Client: A lysine stands out on this target, held against a binder loop by hydrogen bonds. It belongs to a DUF465 domain-containing protein from an Acidobacteriota bacterium.

The target is: MVPFRPGTPHQHCQADTARQGGGMATETQQLKNHLLQTDHGFRQLVEQHQELDTRLQVLAHQNYLSEMEQTEEVTLKKQKLQLKDQIQGILRRHRDPQTA

The starting minibinder is: SLSDEEIYERLYNLLIQEFKDNGHEEFEEYWADIASIIVDYIMAGATPEEVYDAAEEYMIENGIAENPLYDEFLSDTETSILNAMRRYKQLLQ

Predicted structure:
């Protein structure tokens, strides 16, 4: 177990501001931000994940879902989870490359 | 016609399945409480904002808001609340 050194205060006023409790960046969040700037493939995964989430939010706000929209919702939830697993796997491998 | 108990169970199970489908196992110890709060408020006729506030207050009180994964969990939970409210309306028909 490696000692963790949290405590670098960050005030992100960008896309993450809506629900933050004044949080500090973690080592994982700092790594994610770095990969977003430097790794095109990782950025594409994160952007795809956000696009699916946005569509799911639109469907959730509708009073009624057509049969096609119900099928789309199931498909999008599965795809969103697959993207989340890939993103988390990349982050884990970069945090601890010896255990990969 | 479904009883209140049957409606409660269906909404509760929908929310638990949504937590699983969204991949929030890091918060699994809180799922039962959060789902129960959401269903109680929905079945009492709360507005979406009232349900959001109740769930968020629980999460803050229990230290969940300090977890770096909290923003995604809260956002997904709010989406799930809307899905559960739509389901509730369907079950009342």
């Amino acid at each position: 177990m490696v000692p963790f050194r949290p405590g670098t205060p960050h005030q992100h006023c960008q896309a993450d501001t809506a629900r933050q409790g004044g949080g500090m960046a973690t080592e994982t969040q700092q790594l994610k931000n770095h990969l977003l700037q430097t790794d095109h493939g990782f950025r594409q995964l994160v952007e795809q994940h956000q696009e699916l989430d946005t569509r799911l939010q639109v469907l959730a706000h509708q009073n009624y879902l057509s049969e096609m929209e119900q099928t789309e919702e199931v498909t999008l939830k599965k795809q969103k989870l697959q993207l989340k697993d890939q993103i988390q796997g990349i982050l884990r491998r970069h945090r601890d490359p010896q255990t990969a | 016609s479904l009883s209140d108990e049957e409606i409660y169970e269906r909404l509760y199970n929908l929310l638990i399945q949504e937590f699983k489908d969204n991949g929030h196992e890091e918060f699994e110890e809180y799922w039962a409480d959060i789902a129960s709060i959401i269903v109680d408020y929905i079945m009492a006729g709360a507005t979406p904002e009232e349900v959001y506030d109740a769930a968020e207050e629980y999460m803050i009180e229990n230290g969940i808001a300090e977890n770096p994964l909290y923003d995604e969990f809260l956002s997904d939970t709010e989406t799930s609340i809307l899905n559960a409210m739509r389901r509730y309306k369907q079950l009342l028909q």

Consultant: That lysine is K84. Every structure and binding effect here comes from computation, not measurement. Names like K84 mean target residues, while "position" means a site on the binder. Each round builds on the incumbent, the best design so far, and is compared with it.

Client: What about P to T at position 68, L to D at 74 and D to Q at 76?

Consultant: Predicted binding is far weaker, with no reliable pose. The loop proline rests on T26, and in helix 4 the leucine grazes R19 while the aspartate pairs with K80. Losing that salt bridge may contribute.

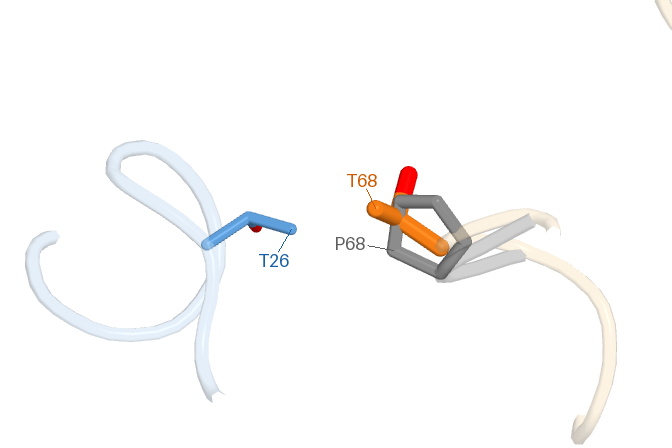
P to T at position 68 near T26, overlaid on the incumbent's pose, with the old side chain gray, the new orange and target residues blue. Throughout, dashed lines are the polar contacts of just the one model drawn; the text follows the consensus of the predictions, so the two can differ.

Client: Within helix 4, E to L at position 78, L to M at 82 and N to D at 83?

Consultant: These are predicted to destabilize the complex greatly, leaving its arrangement uncertain. The original leucine lies against A60 and H61. Position 83 is near E73, which might repel an aspartate.

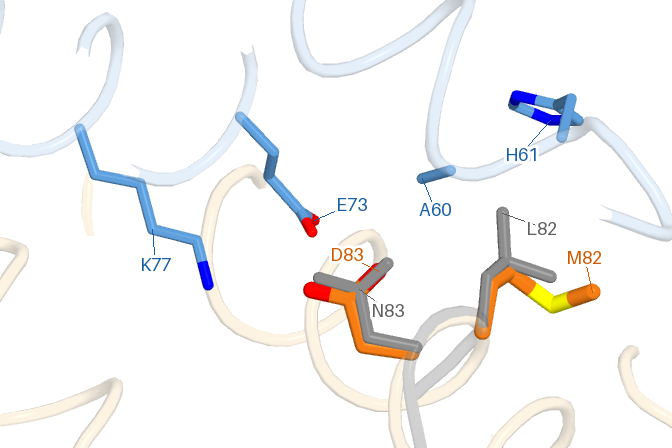
L to M at position 82 and N to D at 83, overlaid near A60, H61, E73 and K77.

Client: D to T at position 71, also in helix 4?

Consultant: Predicted binding is essentially unchanged, so the incumbent stays. The pose shifts and threonine gives up the aspartate's contact with R19, suggesting that contact is dispensable.

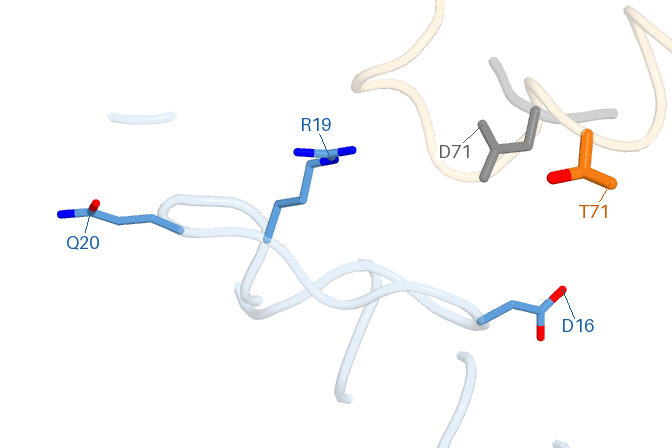
D to T at position 71, with D16, R19 and Q20.

Client: Y to Q at position 70 and R to E at 86, along the same helix?

Consultant: Predicted binding is much weaker, and no dependable pose emerges. The tyrosine only brushes R19, but the arginine hydrogen-bonds to the backbone of L59, A60 and Q62 and pairs with E73. Glutamate cannot donate those bonds and reverses the charge, a likely cause.

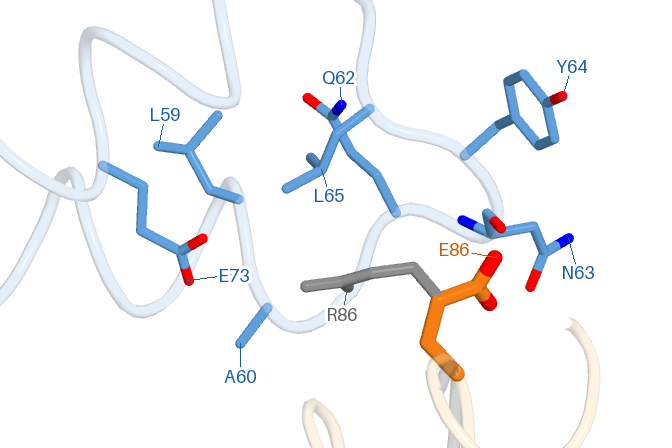
R to E at position 86, overlaid near L59, A60, Q62 and E73.

Client: H to Y at loop position 24, with L to Q at 82?

Consultant: The pair is predicted to destabilize the complex severely, with no clear placement. The histidine's hydrogen bond to K84 and the leucine's nonpolar packing could both suffer.

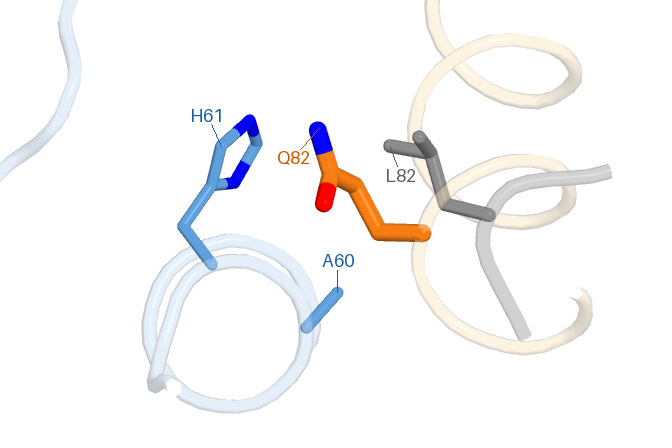
L to Q at position 82, with A60 and H61.

Client: P to R at position 68, plus T to S at 79 in helix 4?

Consultant: Predicted binding is far weaker. The proline meets T26, and the threonine skims L56, Q57 and A60. Without a trustworthy new pose, these modest contacts leave the drop unexplained.

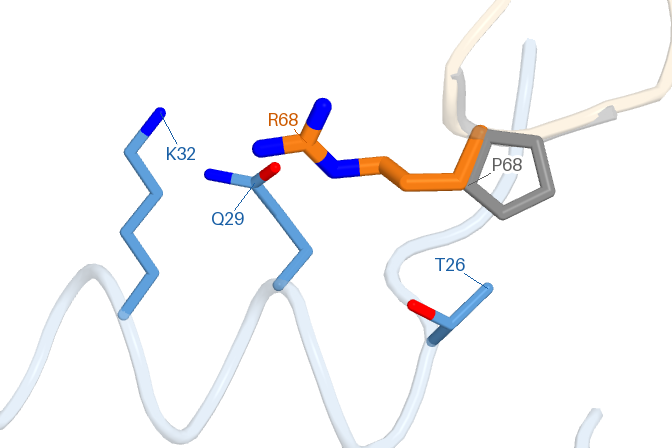
P to R at position 68, overlaid near T26, Q29 and K32.

Client: G to A at position 23, D to Q at 76 and K to Y at 89?

Consultant: This round is predicted to destabilize the complex greatly, leaving the pose unresolved. The loop glycine's backbone bonds to K84, perhaps in a conformation alanine disfavors. The charge that pairs with K80 also disappears again.

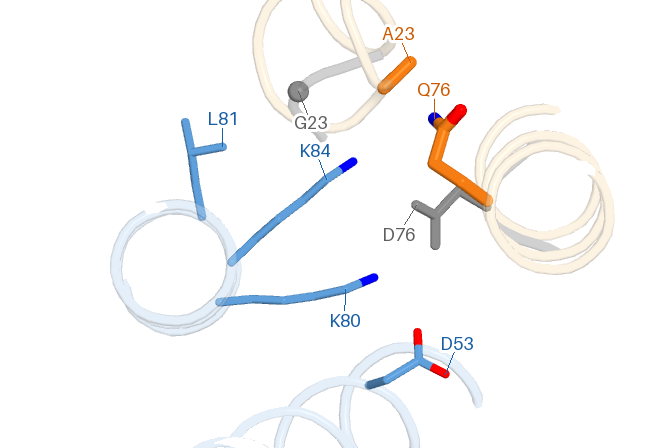
D to Q at position 76 and G to A at 23, overlaid near D53, K80, L81 and K84.

Client: L to R at position 82 and K to A at 89?

Consultant: Predicted binding is weaker. In a shifted pose, arginine keeps the packing against A60 and H61 and adds a hydrogen bond to H61, while position 89 loses a faint touch on N63. An extra bond need not mean a better interface.

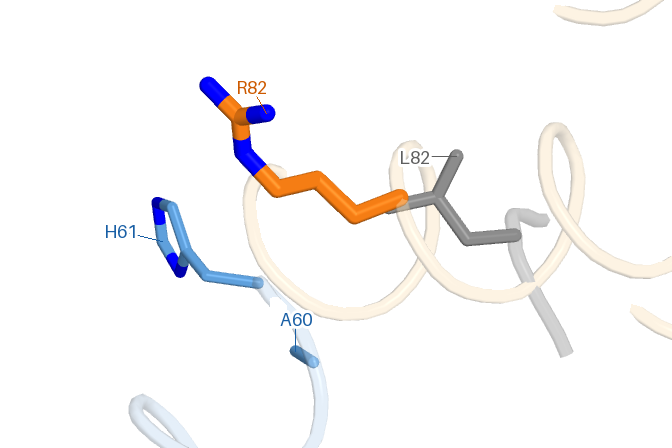
L to R at position 82, with A60 and H61.

Client: D to N at position 71, N to E at 83 and R to H at 86?

Consultant: Much weaker binding is predicted, without a credible pose. Histidine probably lacks arginine's reach to the backbone around A60, and glutamate brings negative charge near E73.

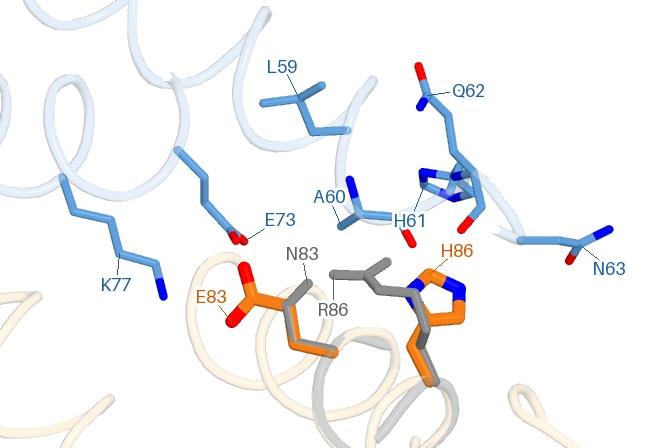
R to H at position 86 and N to E at 83, overlaid near A60, Q62, E73 and K77.

Client: D to A at position 21, E to N at 72 and L to I at 82?

Consultant: They are predicted to destabilize the complex sharply, and the new contacts are uncertain. Originally, the helix 1 aspartate grazes K77, the helix 4 glutamate bonds to H49, and the leucine meets A60 and H61. Any of the replacements could be responsible.

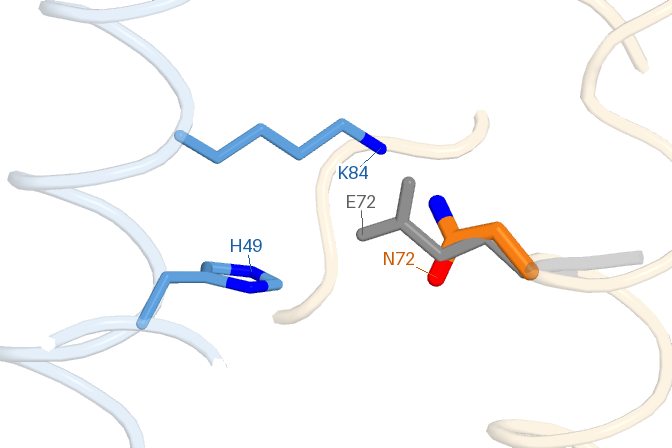
E to N at position 72, overlaid near H49 and K84.

Client: E to K at position 78 with R to Q at 86?

Consultant: Predicted binding is far weaker, with no settled pose. Position 78 has no lasting contact to lose, so suspicion falls on removing the arginine, though no round tests that alone.

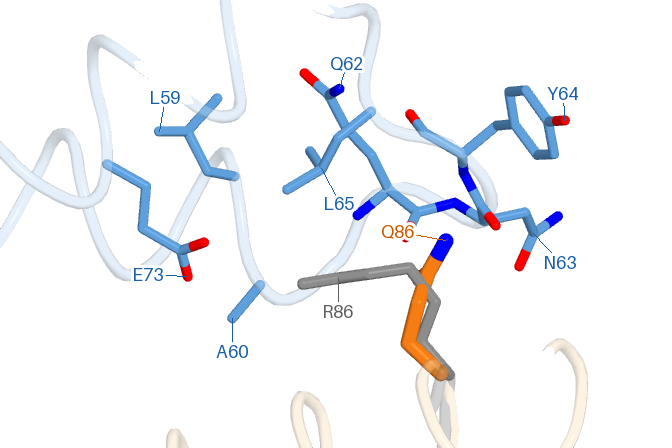
R to Q at position 86, overlaid near L59, A60, Q62 and E73.

Client: P to F at position 68?

Consultant: Predicted binding is stronger, making this the incumbent. The pose shifts, and packing moves from T26 to A25 and T28. The broad ring plausibly covers these small side chains better than proline can.

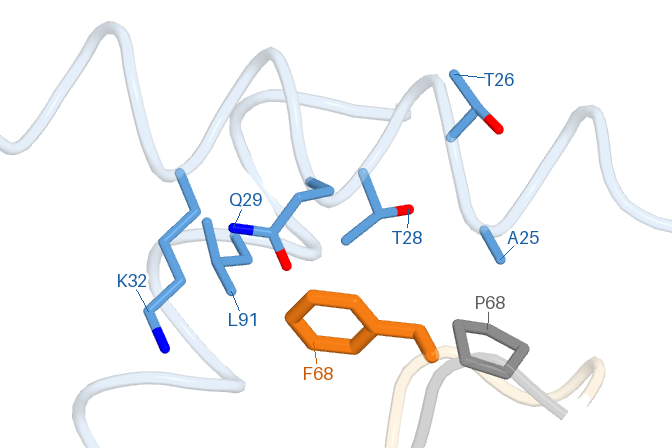
P to F at position 68, with A25, T26 and T28.

Client: V to A at position 51 in helix 3, and S to N at 75 in helix 4?

Consultant: The pair is predicted to stabilize the complex, and both carry forward. The longer asparagine hydrogen-bonds to D53 and Q57, which serine hardly reaches. As the binder moves, position 83 bonds to E73, while 86 loses its bonds to the target backbone. Position 51 makes no consistent contact, but an indirect effect remains possible.

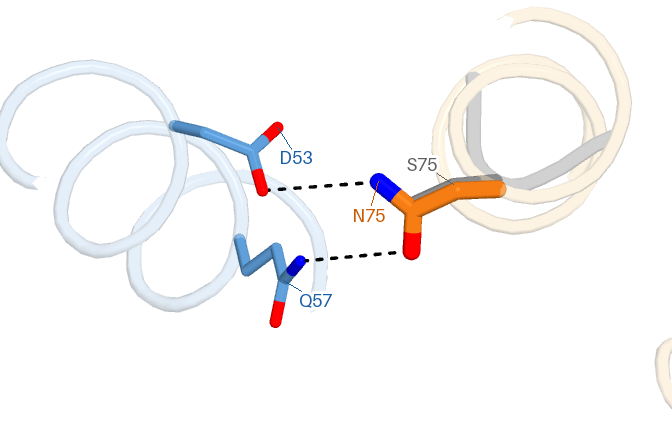
S to N at position 75, with D53 and Q57, the old binder overlaid on the new pose.

Client: E to G at position 66, F to M at 68 and E to L at 72?

Consultant: Predicted binding is weaker. Methionine lies against L91 instead of A25 and T28, and leucine touches H49 without glutamate's hydrogen bond. Position 75 also loses its bonds, so the cost may be spread across the shifted interface.

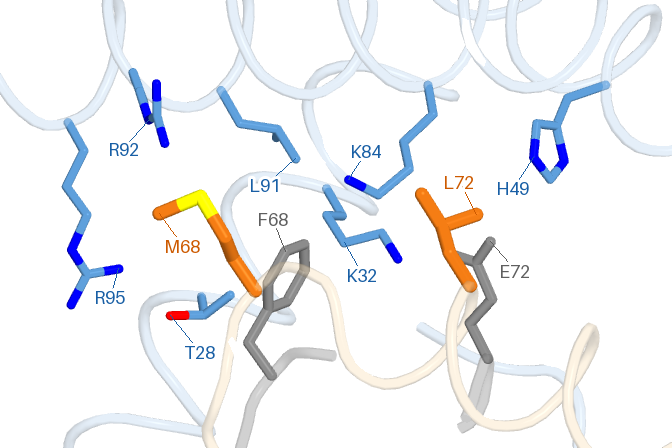
F to M at position 68 and E to L at 72, with T28, H49, K84 and L91.

Client: L to A at position 69 and D to N at 71, early in helix 4?

Consultant: These are predicted to destabilize the complex. Alanine loses leucine's packing against Q88, and the salt bridge from position 26 to K84 breaks. Position 71 has no stable contact either way, so the shortened leucine seems the likelier cause.

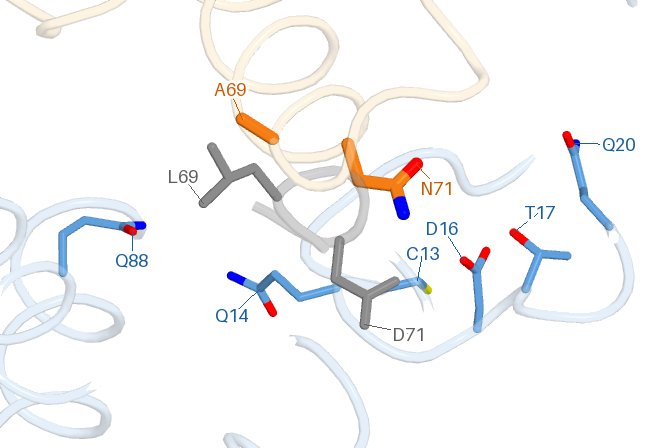
D to N at position 71 and L to A at 69, with D16, Q20 and Q88.

Client: E to Q at position 18 in helix 1, and F to S at 68?

Consultant: Far weaker binding is predicted. Neutral glutamine gives up the salt bridge to K77, and little serine keeps A25 but loses T28. Both losses may matter.

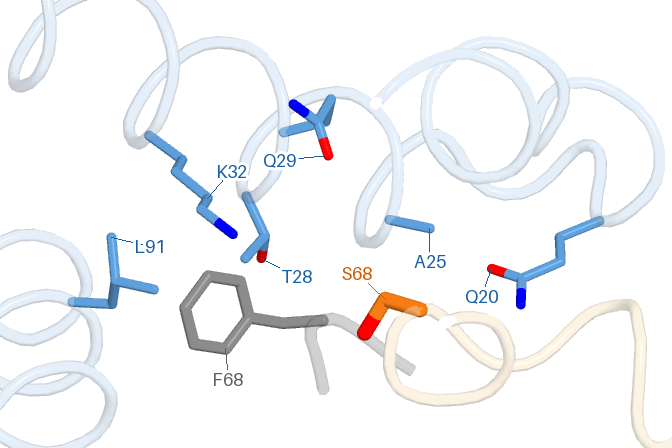
F to S at position 68, with A25 and T28.

Client: F to R at position 68, N to Q at 83 and Q to F at 90?

Consultant: The set is predicted to destabilize the complex greatly. The ring's packing gives way to a positive charge near R95, which probably repels it. Position 83 switches its hydrogen bond from E73 to K77, and the new phenylalanine finds no steady partner.

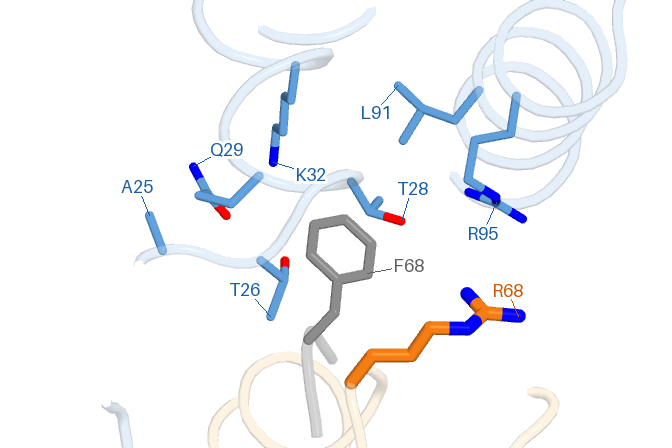
F to R at position 68, with A25, T28 and R95.

Client: N to Y at position 22 in helix 1, N to S at 75 and L to Y at 82?

Consultant: Predicted binding is stronger, and this becomes the incumbent. Where asparagine made only glancing contact, tyrosine at position 22 lies against K77 and K80, whose long carbon chains can suit a ring. Position 21 gains a salt bridge to K77, and tyrosine at 82 retains A60 and H61. Restoring serine sacrifices the bonds to D53 and Q57, so they appear nonessential here. No single replacement can take the credit.

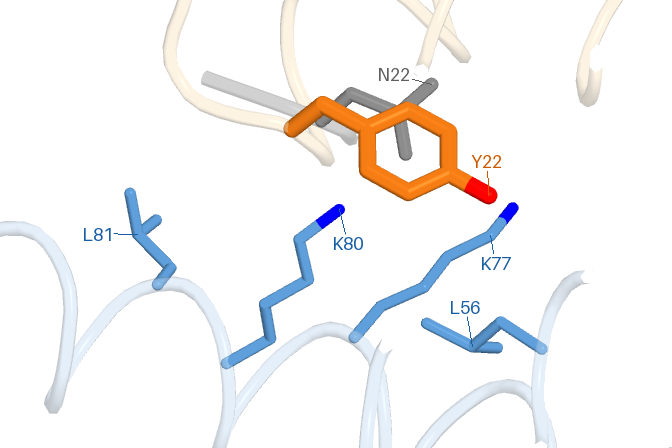
N to Y at position 22, with L56, K77, K80 and L81.

Client: Which design is best overall?

Consultant: That one, with a confidently modelled interface and far stronger predicted binding than the start. It carries N to Y at position 22, V to A at 51, P to F at 68 and L to Y at 82.

Its sequence is: SLSDEEIYERLYNLLIQEFKDYGHEEFEEYWADIASIIVDYIMAGATPEEAYDAAEEYMIENGIAENFLYDEFLSDTETSIYNAMRRYKQLLQ

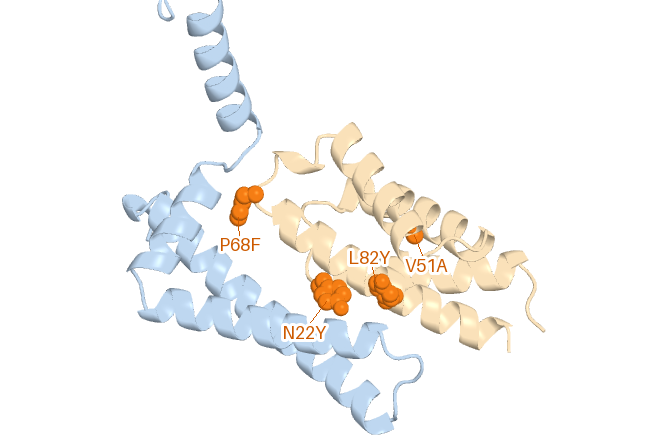
The final complex, with the target pale blue, the binder pale orange and side chains that differ from the start as orange spheres.

Client: So what does this target want from a binder?

Consultant: The predictions favor acidic side chains facing its lysines: positions 18 and 21 for K77, 76 for K80, and 26 for K84, which glycine at 23 and histidine at 24 also hold. They favor aromatic packing too, with phenylalanine at position 68 against T28, and tyrosines at 22 along K77 and K80 and at 82 over A60 and H61. Only the phenylalanine's benefit is isolated. Arginine at position 86 seems to suit the target backbone at L59, A60 and Q62.

They argue against removing that arginine, neutralizing position 18 or 76, placing an acid at 83, shortening the leucine at 69, or putting a small polar or positive residue at 68. Each of those warnings is inferred from replacements made in combination.